# Mutating a nanobody against a HalOD1 output domain

The target was a HalOD1 output domain-containing protein: MCTQSHAAGDETGYDPTTGTYHATFEPTAPDDSVVVAIVTAVATATNRSVTALEPLYWTVDAESLAVLLASSPTDPIEVAFTYEDCRVTVSSHGTVVVDPSE

The starting binder was a nanobody (VHH): QVQLQESGGGLVQAGGSLRLSCTASGRTSFIYTMGWFRQAPGKEREFVATVLLHYGDTDYADSVKGRFTISRDNAKNTVYLQMNSLKPEDTAVYYCAADRGFTLSPSDDYDYWGQGTQVTVSS

The site combined helical target residues, including Val35, Val36, Val39, Thr40, Val50, Thr51, Tyr57 and Glu63, with loop residues such as Asp31 and Asp32. The nanobody's CDR1 lay around Asp32 and Val35, with its Arg27 forming a salt bridge to Glu63. CDR2 reached Val36, Thr40 and Val50, and CDR3 reached Val39, Thr51 and Tyr57. Numbering runs sequentially along each chain, not by an antibody scheme.

All structures and binding effects described here were computed, and none was measured. Each mutant was made from the baseline, the best design up to that point, and compared with it.

## Ser29→Tyr

Ser29→Tyr in CDR1 left the modelled interaction about as strong as before. The serine had only grazed the target's Asp32. The larger tyrosine also reached Pro30 and Asp31 of that loop, but just as lightly, so its ring apparently found little to rest against. Serine was kept.

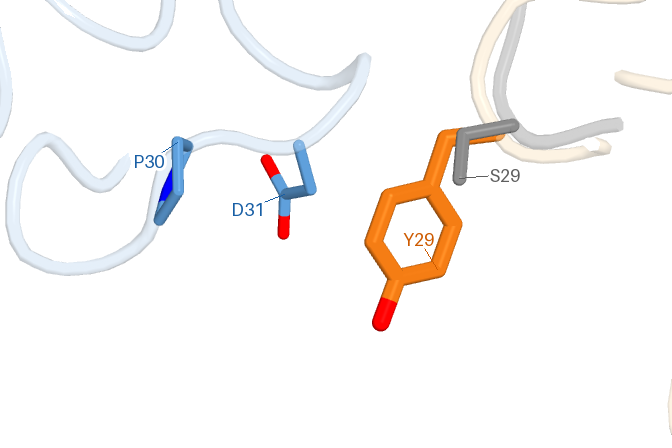
Ser29→Tyr beside the target's Pro30 and Asp31, with the old side chain gray, the new one orange and target residues blue. In every panel, a dashed line is a polar contact in that particular model; the text counts only contacts that most of the models share.

## Asp57→Glu

The CDR2 mutation Asp57→Glu made no appreciable difference to predicted stability. Aspartate had hydrogen-bonded to the target's His6, whereas the longer glutamate made no lasting contact. The bond therefore seemed to be worth little, and the baseline was unchanged.

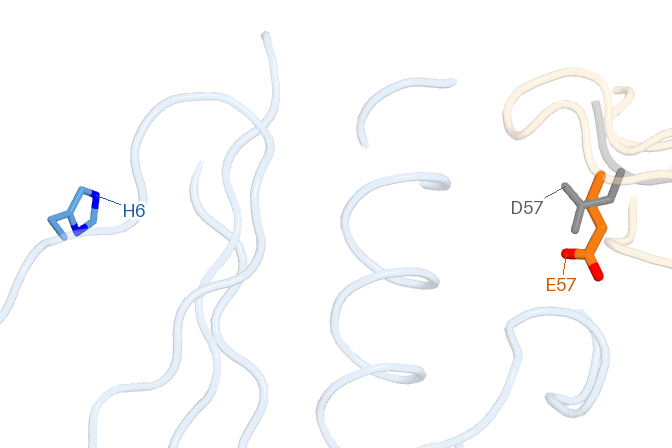
Asp57→Glu near the target's His6.

## Tyr32→Phe

With Tyr32→Phe in CDR1, the modelled interaction got stronger. Both rings lay against the target's Asp32 and Val35, so the contacts alone did not explain the gain. Burying a hydroxyl means stripping it of water, and phenylalanine may have kept the packing while avoiding that cost. This mutant became the baseline.

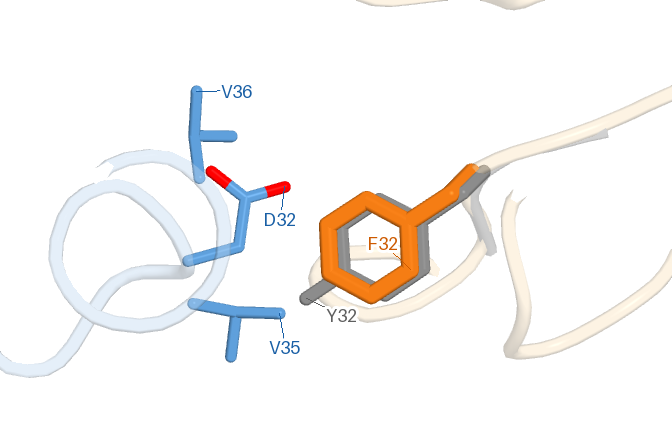
Tyr32→Phe with the target's Asp32, Val35 and Val36.

## Leu104→Asp

Leu104→Asp in CDR3 was predicted to stabilize the complex. Leucine had simply rested against the target's Thr51, while aspartate kept that contact and added a hydrogen bond. Threonine offers a hydroxyl as well as a methyl group, and a polar partner probably made better use of it. Asp104 was carried forward.

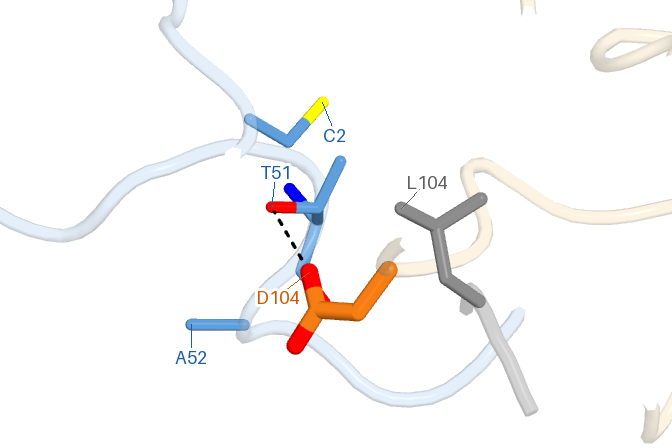
Leu104→Asp with the target's Cys2, Thr51 and Ala52.

## Tyr55→Leu

Predicted stability held steady after Tyr55→Leu in CDR2. Tyrosine had touched the target's His6, Val36 and Val50 and hydrogen-bonded to Thr40. Leucine retained only Val50, but the binder's Phe32 now reached Val36, which may have offset the losses. The baseline kept its tyrosine.

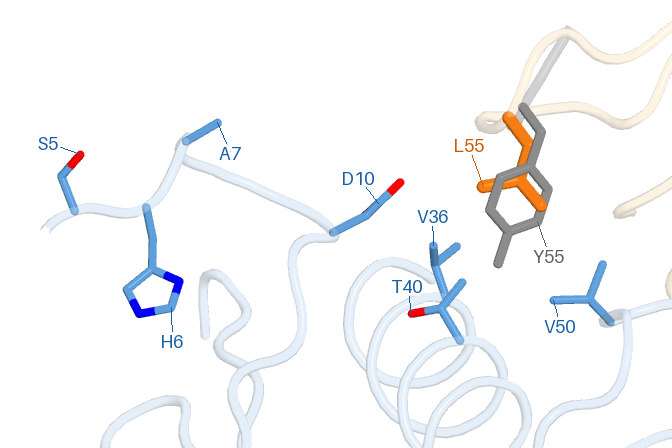
Tyr55→Leu among target residues including His6, Val36, Thr40 and Val50.

## Leu52→Ile

The modelled interaction weakened with Leu52→Ile in CDR2. Either isomer lay against the target's Thr51, but the nearby binder residue His54 lost both its hydrogen bond and its packing with the target's Asp32. Isoleucine branches closer to the backbone and may have nudged the loop out of position. Leucine stayed.

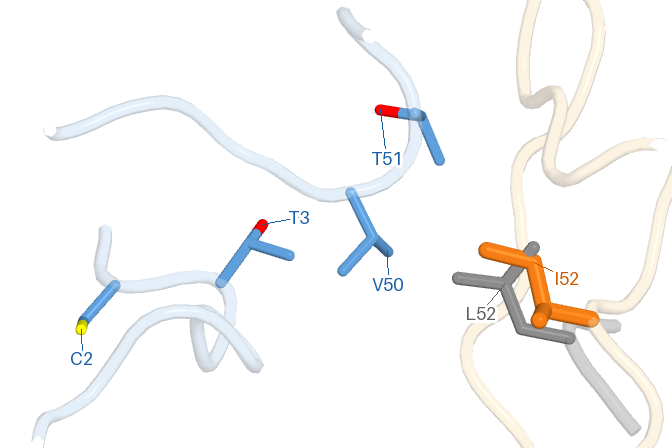
Leu52→Ile with the target's Cys2, Thr3, Val50 and Thr51.

## Ile31→Tyr

For Ile31→Tyr in CDR1, the prediction was a more stable complex. Neither side chain did more than brush the target's Asp32, so the effect was probably indirect, through the shape of the loop. The backbone of the binder's Phe30 gained a hydrogen bond to Asp32. Meanwhile the binder's His54 lost its packing against Asp32, and its Asp111 lost a hydrogen bond to the target's Tyr57. The mutant became the baseline.

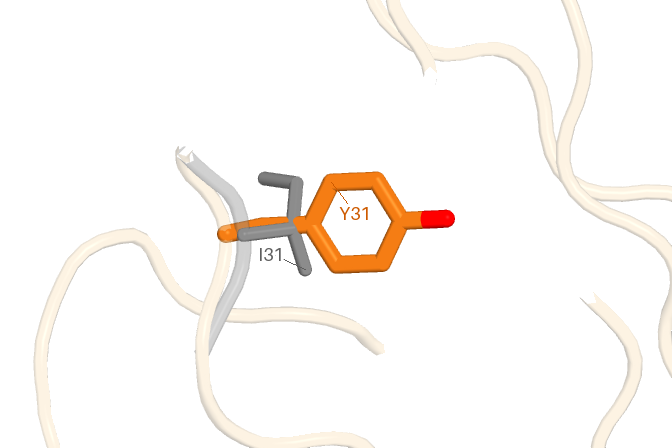
Ile31→Tyr, with no target residue close enough to be drawn.

## Phe30→His

Phe30→His in CDR1 was predicted to destabilize the complex severely. The phenyl ring had nestled among the target's Asp31, Asp32, Val35, Ala62, Glu63 and Ala66. Histidine merely skimmed Glu63, and the backbone hydrogen bond to Asp32 vanished. Elsewhere, the binder's Tyr55 left Val36, while its Ser29 gained a hydrogen bond to Asp31. A smaller, more polar ring seemed a poor match for the valine and alanine surfaces, and Phe30 was retained.

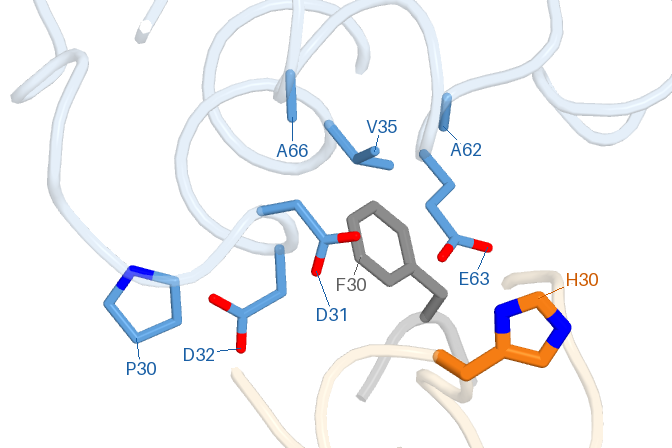
Phe30→His among target residues including Asp32, Val35, Ala62, Glu63 and Ala66.

## Tyr55→Leu and Gly101→Ser

Together, Tyr55→Leu in CDR2 and Gly101→Ser in CDR3 strengthened the modelled interaction. Leucine gave up the tyrosine's contact with the target's Val36 and its hydrogen bond to Thr40, instead lying against Thr40 and Val50. Serine settled against the target's Pro55, which glycine, lacking a side chain, had only grazed. The binder's Phe32 picked up Val36 and its Ser29 hydrogen-bonded to the target's Asp31, although its Phe102 lost touch with Thr51.

Tyr55→Leu had been neutral on an earlier baseline, but Gly101→Ser was never tested alone, so the credit belonged to the pair. Both were carried forward.

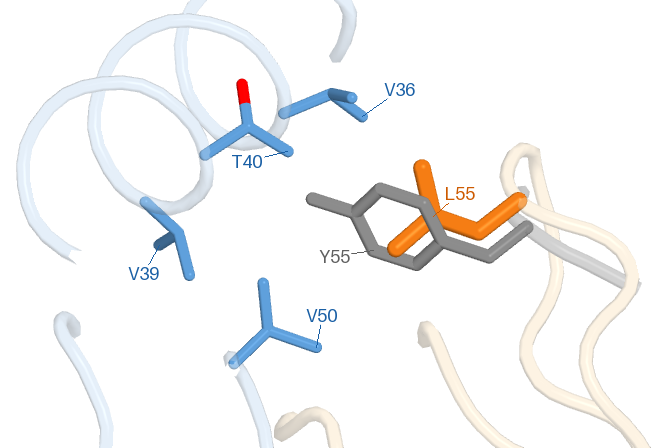
Tyr55→Leu with the target's Val36, Val39, Thr40 and Val50.

## Phe32→Leu and Arg100→Pro

Combining Phe32→Leu in CDR1 with Arg100→Pro in CDR3 made the modelled interaction much weaker. Leucine scarcely reached the target's Asp32, Val35 and Val36, which the ring had covered. Proline, like arginine, lay against the target's Tyr57. The hydrogen bonds from the binder's Ser29 and Phe30 backbone to the target's Asp31 and Asp32 were lost. Either mutation could have been responsible, and neither was kept.

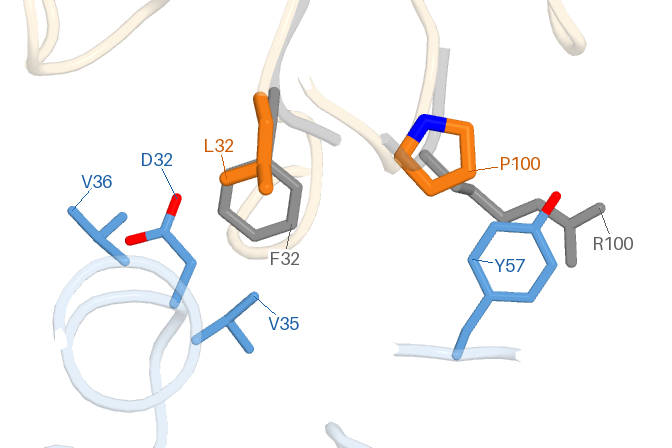
Phe32→Leu and Arg100→Pro with the target's Asp32, Val35, Val36 and Tyr57.

## Phe32→Trp

A large loss of predicted stability followed Phe32→Trp. Tryptophan touched the same target residues as phenylalanine, Asp32, Val35 and Val36, yet the binder's Ser29 and Phe30 again lost their hydrogen bonds. The bulkier ring may have fitted only by displacing the rest of CDR1. The baseline stood.

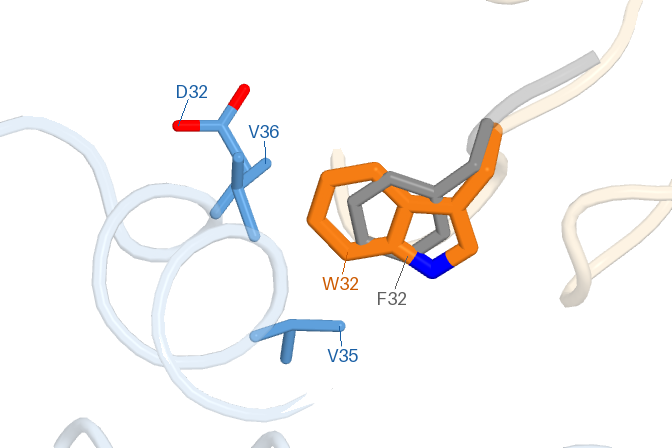
Phe32→Trp with the target's Asp32, Val35 and Val36.

## Arg100→Thr

Arg100→Thr greatly weakened the modelled interaction. Threonine kept the contact with the target's Tyr57 and even added a hydrogen bond to it, while the binder's Ser29 lost its bond to Asp31. These changes did not readily account for so large an effect. Arginine's length, or its positive charge near an acidic target, may have mattered, and it was retained.

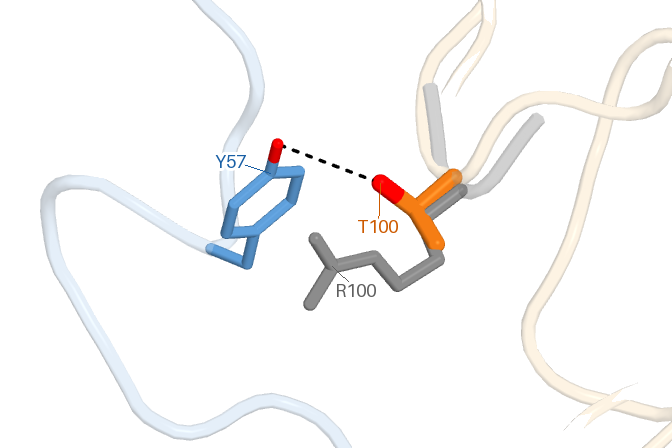
Arg100→Thr beside the target's Tyr57.

## Phe32→Val

The complex was predicted to be far less stable with Phe32→Val. The short side chain held on to the target's Val35 but not to Asp32 or Val36, and the binder's Ser29 and Phe30 lost their hydrogen bonds. Its Phe102 made a new contact with Val36, apparently too little to replace the missing ring. The mutation was discarded.

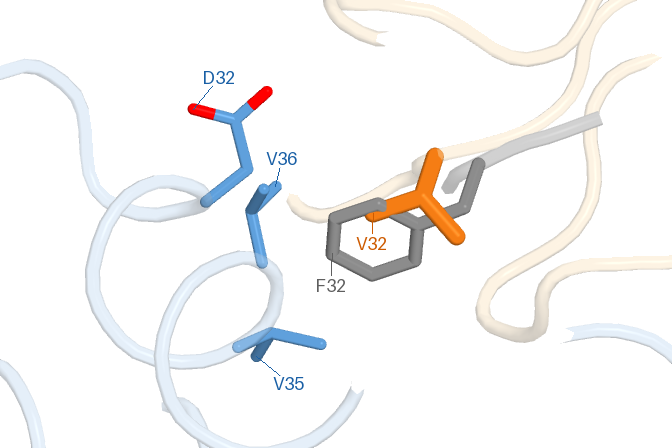
Phe32→Val with the target's Asp32, Val35 and Val36.

## Phe32→Met

Phe32→Met was predicted to destabilize the complex markedly. No reliable binding arrangement emerged, so methionine's contacts could not be read. A flexible chain may have been a poor substitute for a flat, rigid ring over the target's Asp32, Val35 and Val36, though this remained conjecture. Phenylalanine stayed.

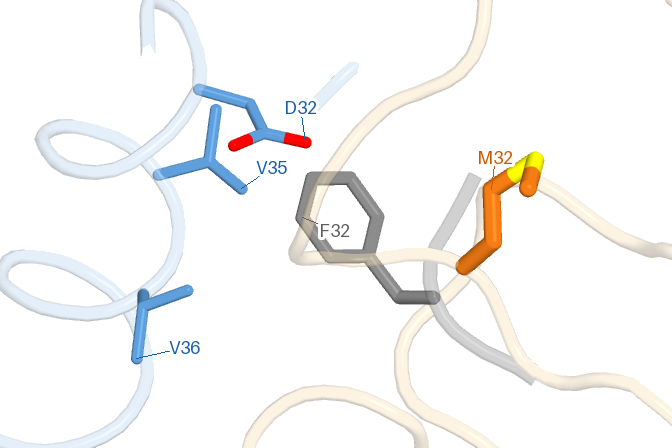
Phe32→Met, laid onto the earlier design's pose, with the target's Asp32, Val35 and Val36.

## Arg100→Val

With Arg100→Val, the modelled interaction became far weaker. Valine still met the target's Tyr57, but in CDR1 the binder's Ser29 and Phe30 lost their hydrogen bonds, and Phe30 also left the target's Ala66. Polar threonine and nonpolar valine had thus fared alike, suggesting that touching Tyr57 was only part of arginine's role. The baseline was unchanged.

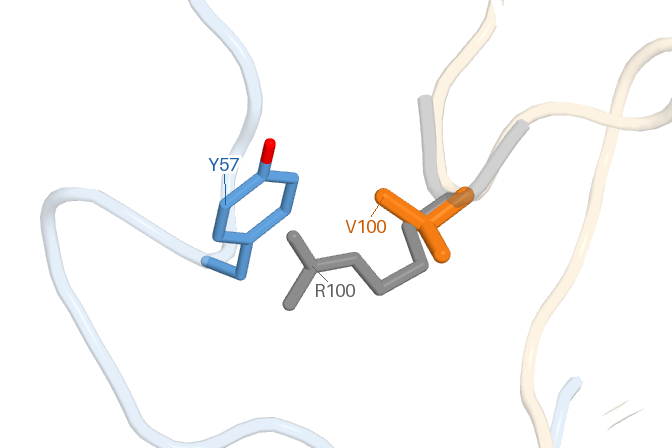
Arg100→Val beside the target's Tyr57.

## Phe30→Val

Predicted stability fell steeply with Phe30→Val. Like histidine, valine gave up the broad contact stretching from the target's Asp31 to Ala66, lost the backbone hydrogen bond to Asp32, and only brushed Glu63. Being nonpolar was apparently not enough without the size and shape of the phenyl ring. Phe30 was kept.

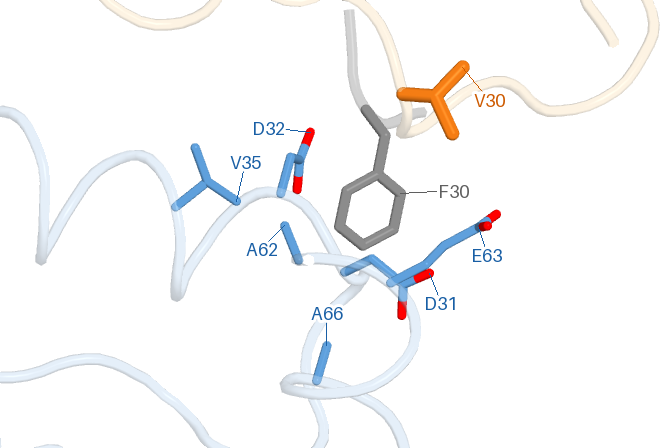
Phe30→Val among target residues including Asp32, Val35, Ala62, Glu63 and Ala66.

## Phe32→Tyr

The reversion Phe32→Tyr weakened the modelled interaction, though less drastically than the other replacements here. Tyrosine hydrogen-bonded to the target's Asp32, and the binder's His54 regained its packing there. However, the ring left Val36, the binder's Phe30 lost its packing against Asp32 and Val35, and its Ser29 lost the bond to Asp31. Accommodating the hydroxyl seemed to cost more than its hydrogen bond repaid, so phenylalanine remained.

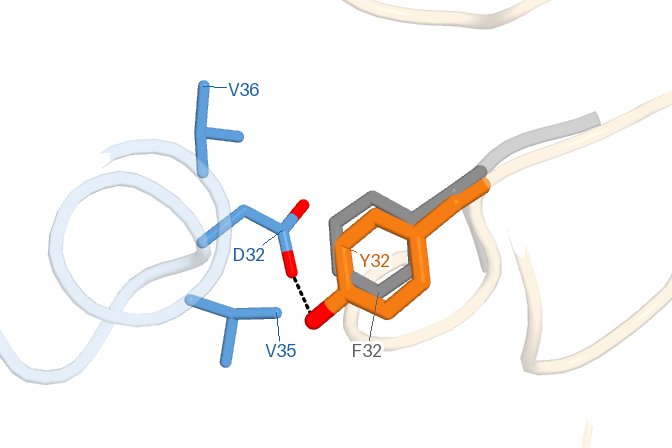
Phe32→Tyr with the target's Asp32, Val35 and Val36.

## The final design

The best design carried Ile31→Tyr, Tyr32→Phe, Tyr55→Leu, Gly101→Ser and Leu104→Asp. It was predicted to form a much more stable complex than the starting nanobody, with a confidently modelled interface.

Its sequence was: QVQLQESGGGLVQAGGSLRLSCTASGRTSFYFTMGWFRQAPGKEREFVATVLLHLGDTDYADSVKGRFTISRDNAKNTVYLQMNSLKPEDTAVYYCAADRSFTDSPSDDYDYWGQGTQVTVSS

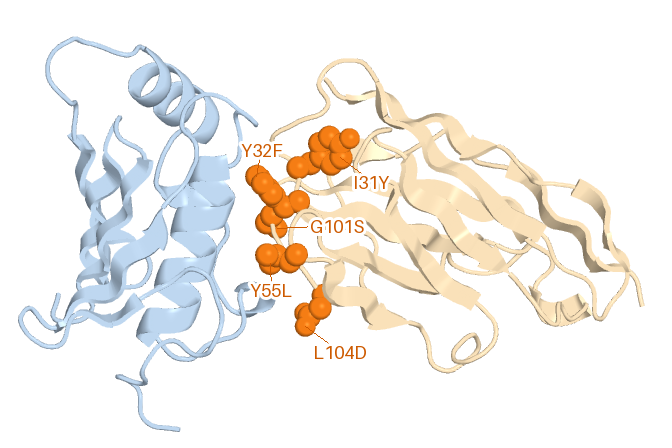
The whole final complex, with the target pale blue, the binder pale orange and the side chains that differ from the start as orange spheres.

## What this target wants from a binder

Above all, the predictions favored phenylalanine at binder positions 30 and 32, covering the target's surface around Asp32 and Val35, together with Arg100 against the target's Tyr57. They also favored a hydrogen-bonding aspartate at binder position 104 and leucine over isoleucine at 52, both facing Thr51. Tyr31 in the binder appeared to help indirectly, and its Leu55 and Ser101 were favored as a pair. The binder's Arg27, His54 and Phe102 met the target's Glu63, Asp32 and Val39 respectively, but were never varied, so their importance was untested.

The changes predicted to do most harm were smaller or more polar side chains at binder position 30, bulkier or nonaromatic ones at 32, and short ones at 100. A new hydrogen bond was no guarantee of a predicted gain, and keeping CDR1 seated against the target appeared to matter more.